# Redesigning a minibinder against RadC

The target was the DNA repair protein RadC from Bacilli, or possibly one domain of it, and the binder was a helical miniprotein of 92 residues.

Target sequence: MSVSYEKVVEIVRLKQVVCDSTLEIQKITSSFGIAQWLMDEIGNETQEVLMLLCLNTKNEVNSLSVVHRGTINQSIAHPRDIFQRAILSNATRICIAHNHPSGNPQPSEADKLFTERIKEAGDLLGISLLDHLVVTSNRYYSFRENGGL

Starting binder: SIRELLRRLEEKSGSLPSDGGWGRFLEKAEEWADSDNEDKRSLVIIIAALVELEFTPREKKKVLEVFIEDYEDEEVREIIEEMIRGLEEELQ

Predicted starting complex, target first:
Amino acid sequence: MSVSYEKVVEIVRLKQVVCDSTLEIQKITSSFGIAQWLMDEIGNETQEVLMLLCLNTKNEVNSLSVVHRGTINQSIAHPRDIFQRAILSNATRICIAHNHPSGNPQPSEADKLFTERIKEAGDLLGISLLDHLVVTSNRYYSFRENGGL
Amino acid sequence: SIRELLRRLEEKSGSLPSDGGWGRFLEKAEEWADSDNEDKRSLVIIIAALVELEFTPREKKKVLEVFIEDYEDEEVREIIEEMIRGLEEELQ
Repeated sequence: MSVSYEKVVEIVRLKQVVCDSTLEIQKITSSFGIAQWLMDEIGNETQEVLMLLCLNTKNEVNSLSVVHRGTINQSIAHPRDIFQRAILSNATRICIAHNHPSGNPQPSEADKLFTERIKEAGDLLGISLLDHLVVTSNRYYSFRENGGL
Repeated sequence: SIRELLRRLEEKSGSLPSDGGWGRFLEKAEEWADSDNEDKRSLVIIIAALVELEFTPREKKKVLEVFIEDYEDEEVREIIEEMIRGLEEELQ
């Protein structure tokens, strides 16, 4: 985990390639476990589950927690809830993740607005949002990979 | 833990104003750290972090302005508003 922040960010890009089309994809092997772990851990949940991954100064994942269960939107999943946990964990960086029970990993407009709020709050606190991962049982979407972070 | 954050906050509390929203918060901090009310506990955590990291008045104000929208408890919101007003006066 000595270079884990780049590994965390790069993990998710590889799994989105499992599709019906032919693509040339550069595999990033050092971080496969996190995306796979998230799909296994919450990808089959019947409601949305928001998870927070807190990283230390060495970009190692030091803690994992479920922040919220149920539909995620701006009125329910607040920067306060995420950052109070990050502060208690002495995090310098975070990654957030949630599942879509529908099986479609594409973020909604609510997901995009939520991500923007978390990024803004993180920038103010000096606790950077590295990525937001949307997972299903066998697919994922990374905001960082797709230019949203 | 929240208890450890509270202890460190208390060690540095002499650097904070003793009046207004800051004074009201400091008077309640120990009680609020143990409260069943999430808003009260959360404010203890956030303020302790701002103090420990030695945020400037401008930085504190920005953080509080972002986070106040997440608080529903009337007493907590009132204290945050007073904290913000005091910081605005310092920045003039």

The site on RadC comprised two mostly helical stretches, His78 to Asn90 and Arg117 to Ile127. All structures and changes in binding were computed, not measured.

## Step 1: S42Q/V63L

Binder Ser42 in helix 3 became glutamine, and Val63 in helix 4 became leucine. Neither had assignable contacts, because the starting design could not be reliably placed on RadC. The pair was predicted to be harmful. The variant's placement was also uncertain, leaving no structural explanation.

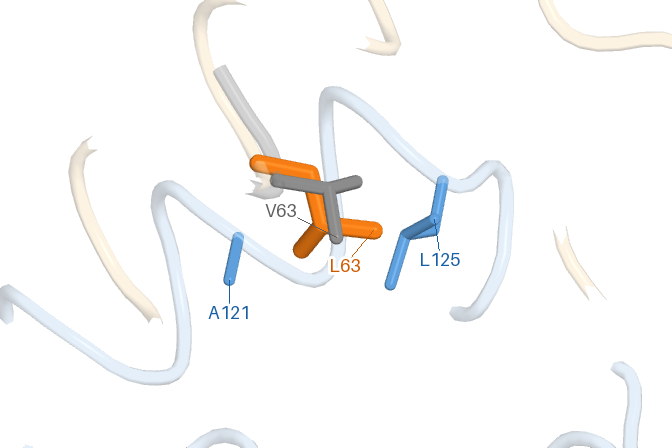
V63L near target Ala121 and Leu125, with the old binder overlaid on the new pose (old side chain gray, new orange, target residues blue). Dashes in these pictures mark polar contacts in a single prediction; the discussion ignores those that don't recur across predictions.

## Step 2: I46F/M83I

Binder Ile46 in helix 3 and Met83 in helix 5, both without known partners, became phenylalanine and isoleucine. These mutations were predicted to be deleterious, and no dependable complex emerged to show why.

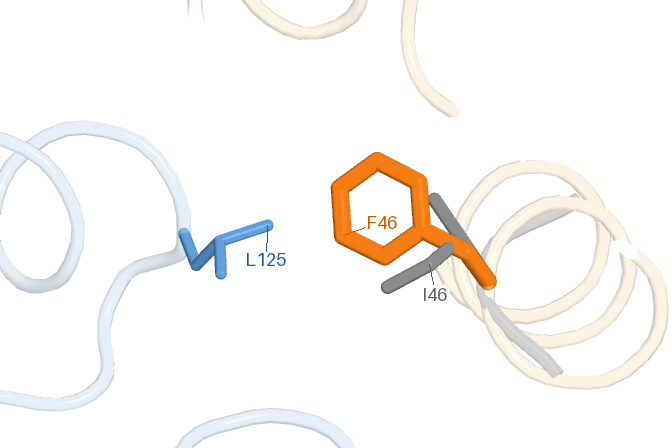
I46F near target Leu125, with the old binder overlaid on the new pose.

## Step 3: D19G/F55L

Two binder loop residues with undefined contacts, Asp19 and Phe55, became glycine and leucine. Predicted to be highly beneficial, the pair gave a new lead with a defined position on RadC. Gly19 made no lasting contact and Leu55 only grazed target Leu124, so the benefit may have come through the binder's own shape. Neither mutation could be credited alone.

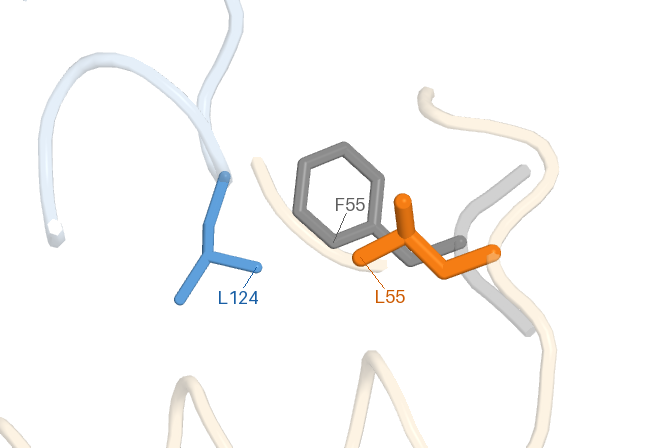
F55L beside target Leu124, with the old binder overlaid on the new pose.

## Step 4: L5W/Y71E

Binder Leu5 in helix 1, which rested on target Ile87, became tryptophan, while loop residue Tyr71, which lay against target Arg80, became glutamate. The combination was predicted to be harmful. Trp5 still met Ile87 and binder Glu59 reached target Leu124, but Glu71 scarcely met Arg80, and binder Asp70 lost its packing and hydrogen bond there. The tyrosine ring may have steadied that region.

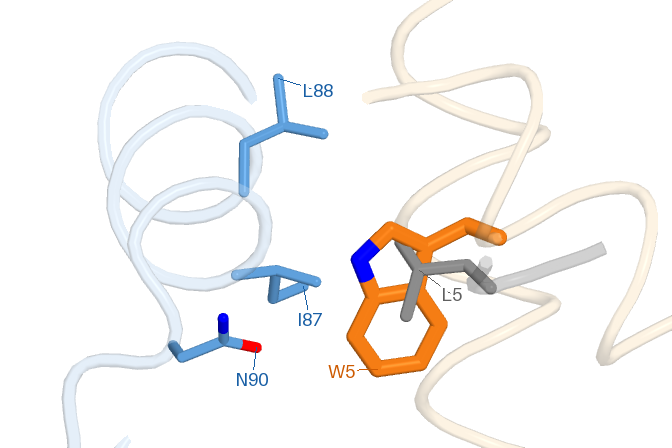
L5W with target Ile87, Leu88 and Asn90.

## Step 5: D70I

Isoleucine replaced binder Asp70 in helix 4, which had packed against target Arg80, hydrogen-bonded to its backbone and formed a salt bridge with target Arg117. The change was predicted to be strongly deleterious. The binder could no longer be placed reliably, probably because a hydrocarbon side chain could supply neither polar interaction.

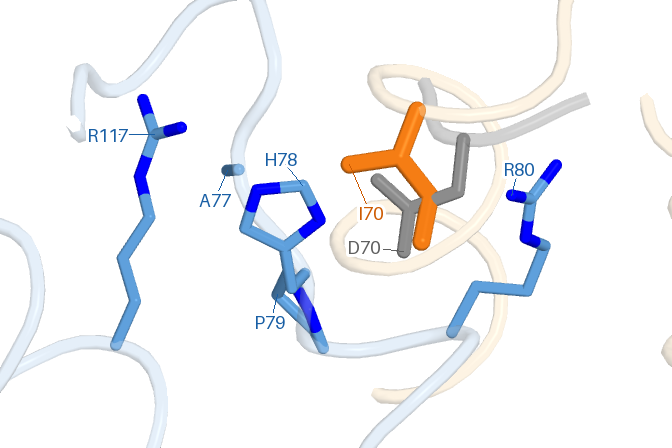
D70I with target Ala77, His78, Pro79, Arg80 and Arg117.

## Step 6: S1W/I45F/I46M

The binder's terminal Ser1 became tryptophan, and Ile45 and Ile46 in helix 3 became phenylalanine and methionine. Ile45 had nestled against target Gln84, Ile87 and Leu88; Ser1 had brushed Leu88, and Ile46 had skimmed Phe83, Gln84 and Ile87. Together the mutations were predicted to be very harmful. No convincing complex remained, perhaps because the larger side chains crowded this surface.

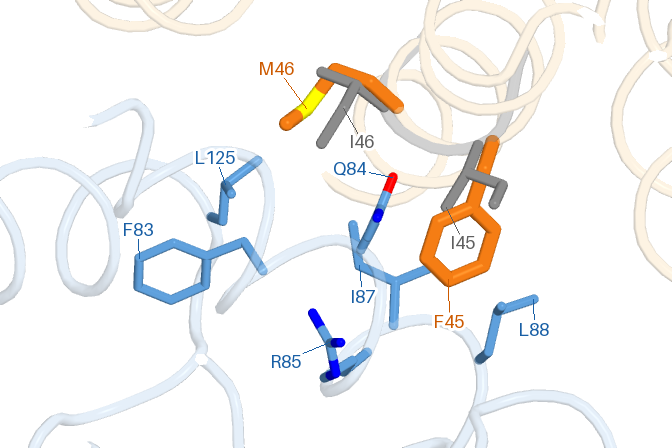
I45F/I46M overlaid on the earlier pose, with target Phe83, Gln84, Arg85, Ile87, Leu88 and Leu125.

## Step 7: E38R/E59D/E69H

Binder Glu38 in helix 3, hydrogen-bonded to target Gln84 and close to the like-charged Asp81, became arginine. In helix 4, Glu59, without a stable partner, became aspartate, and Glu69, grazing target Arg117, became histidine. The set was predicted to be deleterious. Asp59 reached target Leu124, but Arg38 and His69 held no contacts, and binder Phe67 left target Ala121. Those losses apparently outweighed any relief of repulsion.

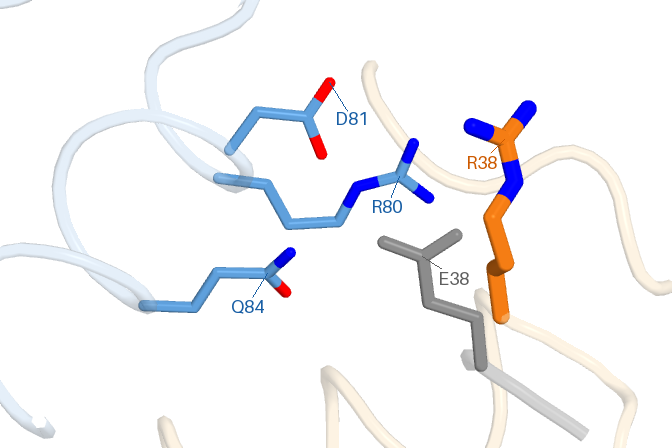
E38R with target Arg80, Asp81 and Gln84.

## Step 8: A49L

Binder Ala49 in helix 3, seated against target Ile87, was enlarged to leucine. This was predicted to be severely harmful. Leu49 touched both Ile87 and target Leu125, and binder Val63 also gained Leu125, so the contacts did not explain the loss. Possibly the extra bulk strained a close fit between helices.

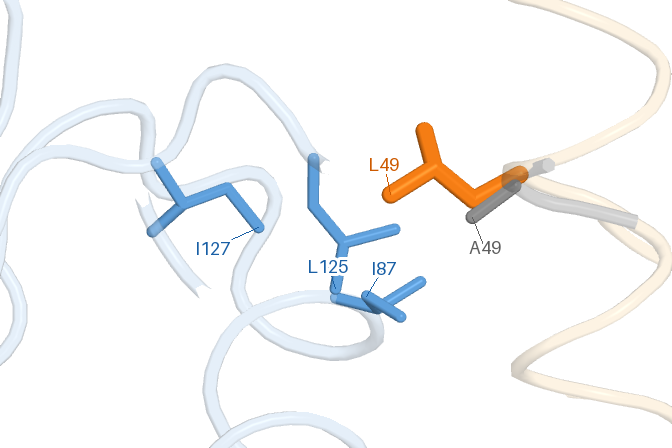
A49L with target Ile87, Leu125 and Ile127.

## Step 9: I2V/I45M/K62R

Binder Ile2 in helix 1, lightly touching target Leu88, became valine. Ile45, on target Gln84, Ile87 and Leu88, became methionine, and Lys62 in helix 4, on target Leu124, became arginine. The trio was predicted to be highly deleterious, and the binder's placement became uncertain. As in step 6, losing the branched Ile45 was a plausible cause, though it was never tested alone.

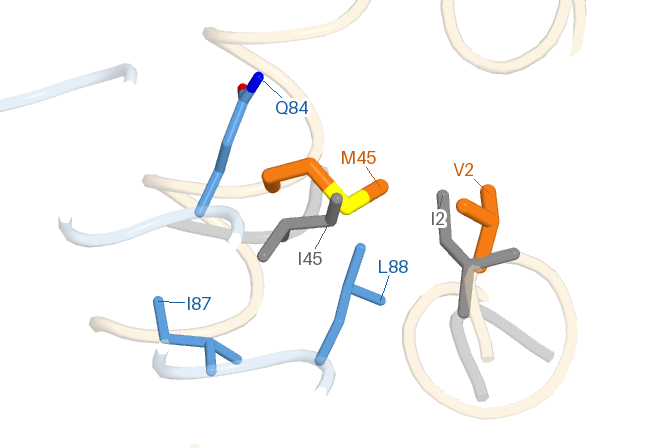
I45M and I2V with target Gln84, Ile87 and Leu88.

## Step 10: D70N

Binder Asp70, which linked target Arg80 and Arg117, became its uncharged counterpart, asparagine. The substitution was predicted to be very harmful. Asn70 kept the hydrogen bond to the Arg80 backbone and packed against target Pro79 and Arg80, but the salt bridge disappeared. With shape nearly unchanged, the missing negative charge was the likeliest cause.

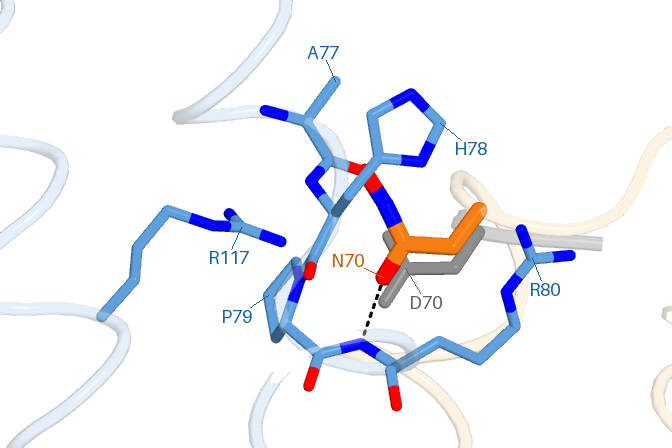
D70N with target Ala77, His78, Pro79, Arg80 and Arg117.

## Step 11: V66I

Binder Val66 in helix 4, just within reach of target Pro79, Arg117, Glu120 and Ala121, became isoleucine. This mutation was predicted to be helpful and joined the current lead. Ile66 packed against Pro79, Glu120 and Ala121, while binder Ile46 and Glu59 settled onto target Phe83 and Leu124, respectively. One extra carbon probably filled a small gap while preserving the branched shape.

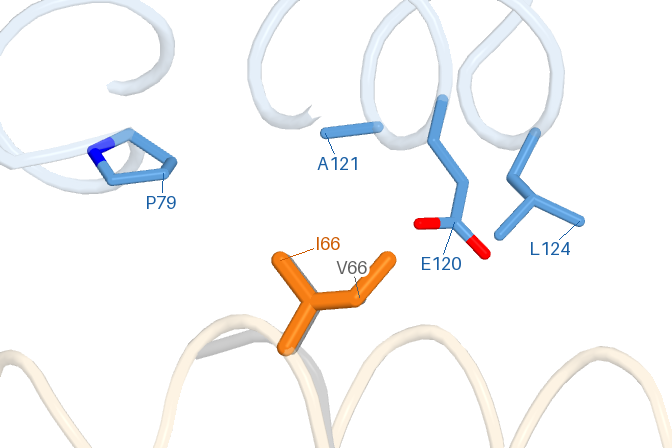
V66I with target Pro79, Glu120, Ala121 and Leu124.

## Step 12: S42D/E59R/F67Y

Binder Ser42, touching target Arg80 and hydrogen-bonded to Gln84, became aspartate, and Glu59, on target Leu124, became arginine. Phe67 in helix 4, set among target Pro79, Arg80, Phe83 and Leu125, became tyrosine. Against the current lead, the set was predicted to be strongly deleterious, leaving no trustworthy complex. Burying a hydroxyl in a largely hydrophobic pocket may have been costly, although either other mutation could have contributed.

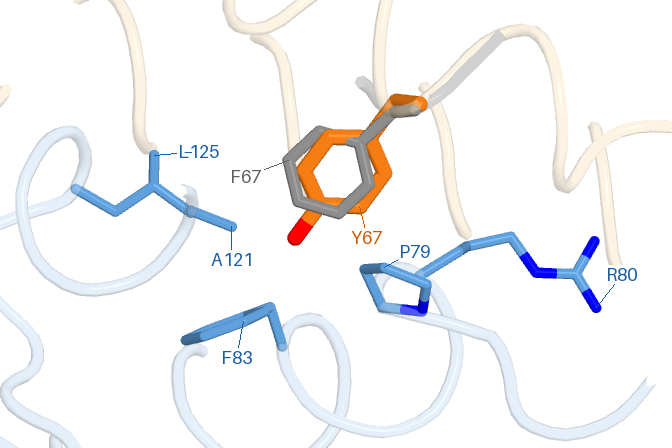
F67Y overlaid on the earlier pose, with target Pro79, Arg80, Phe83, Ala121 and Leu125.

## Step 13: D70F

Phenylalanine replaced binder Asp70, which now touched target His78 besides bonding to Arg80 and Arg117. It was predicted to be severely harmful. The ring lay against target Ala77, Pro79 and Arg117, but the hydrogen bonds and salt bridge were gone. Binder Ile46 also left target Phe83, and Ile66 left Pro79. Nonpolar packing seemingly could not replace the carboxylate.

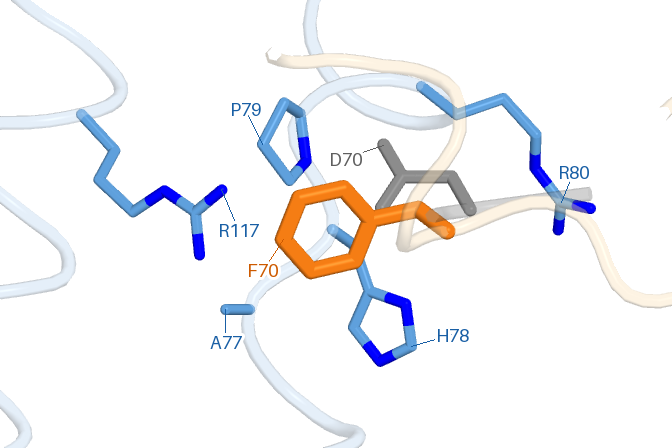
D70F with target Ala77, His78, Pro79, Arg80 and Arg117.

## Step 14: E52I/L53Y/K62R

In binder helix 3, Glu52, lacking a consistent partner, became isoleucine, and Leu53, on target Leu125, became tyrosine. Lys62, packed against target Glu120 and Leu124 and salt-bridged to the former, became arginine. The three were predicted to be beneficial and were carried forward. Their partners stayed the same and binder Ile46 lost target Phe83, so contacts did not explain the gain or single out a mutation.

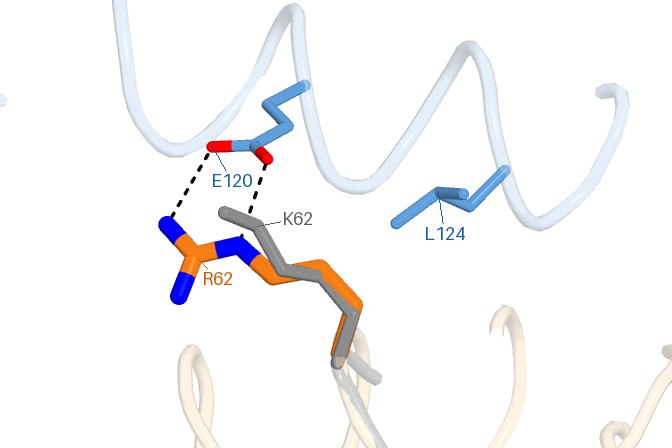
K62R with target Glu120 and Leu124.

## Step 15: E38R

Binder Glu38, by now only brushing target Arg80, became arginine. The reversal was predicted to be neutral and was not retained. Arg38 found no stable partner, suggesting that this position was peripheral in the current lead.

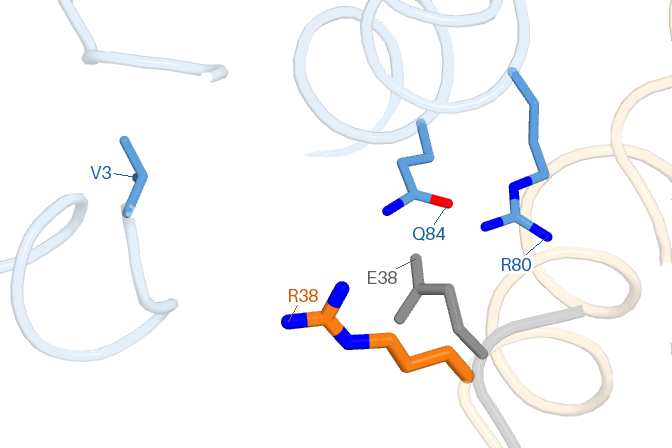
E38R with target Val3, Arg80 and Gln84.

## The design with D19G/E52I/L53Y/F55L/K62R/V66I

The best design combined steps 3, 11 and 14. It was predicted to be far better than the start and had a confidently modelled interface.

Final binder: SIRELLRRLEEKSGSLPSGGGWGRFLEKAEEWADSDNEDKRSLVIIIAALVIYELTPREKKRVLEIFIEDYEDEEVREIIEEMIRGLEEELQ

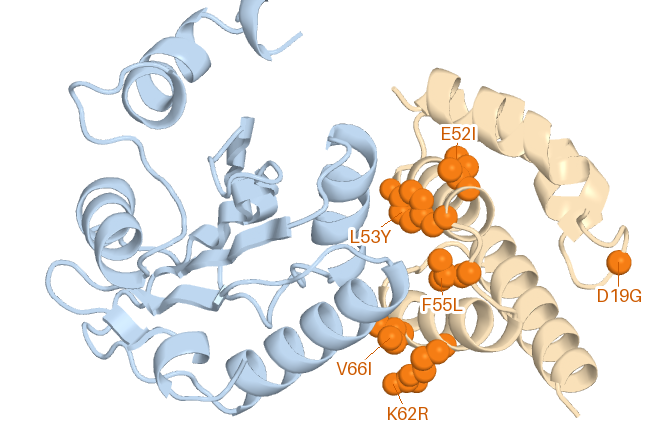
The final complex, with the target pale blue, the binder pale orange and side chains differing from the start as orange spheres.

The predictions favored an interface carried mainly by binder helices 3 and 4. Its clearest requirement was aspartate at position 70, engaging target His78, Arg80 and Arg117. Hydrophobic packing came from Leu5, Ile45 and a small Ala49 around target Ile87, from Ile66 against target Ala121, and from Tyr53, Val63 and Phe67 around target Leu125. Binder Asp39, Arg62 and Glu69 supplied opposite charges to target Arg80, Glu120 and Arg117, respectively, while Ser42 hydrogen-bonded to target Gln84 and Tyr71 lay against Arg80. The loop pair Gly19 and Leu55 was also favored, despite little direct contact.

The predictions argued most clearly against removing the charge at binder position 70 or enlarging Ala49 to leucine. More tentatively, because other mutations accompanied them, they disfavored replacements of Ile45, Phe67 and Tyr71.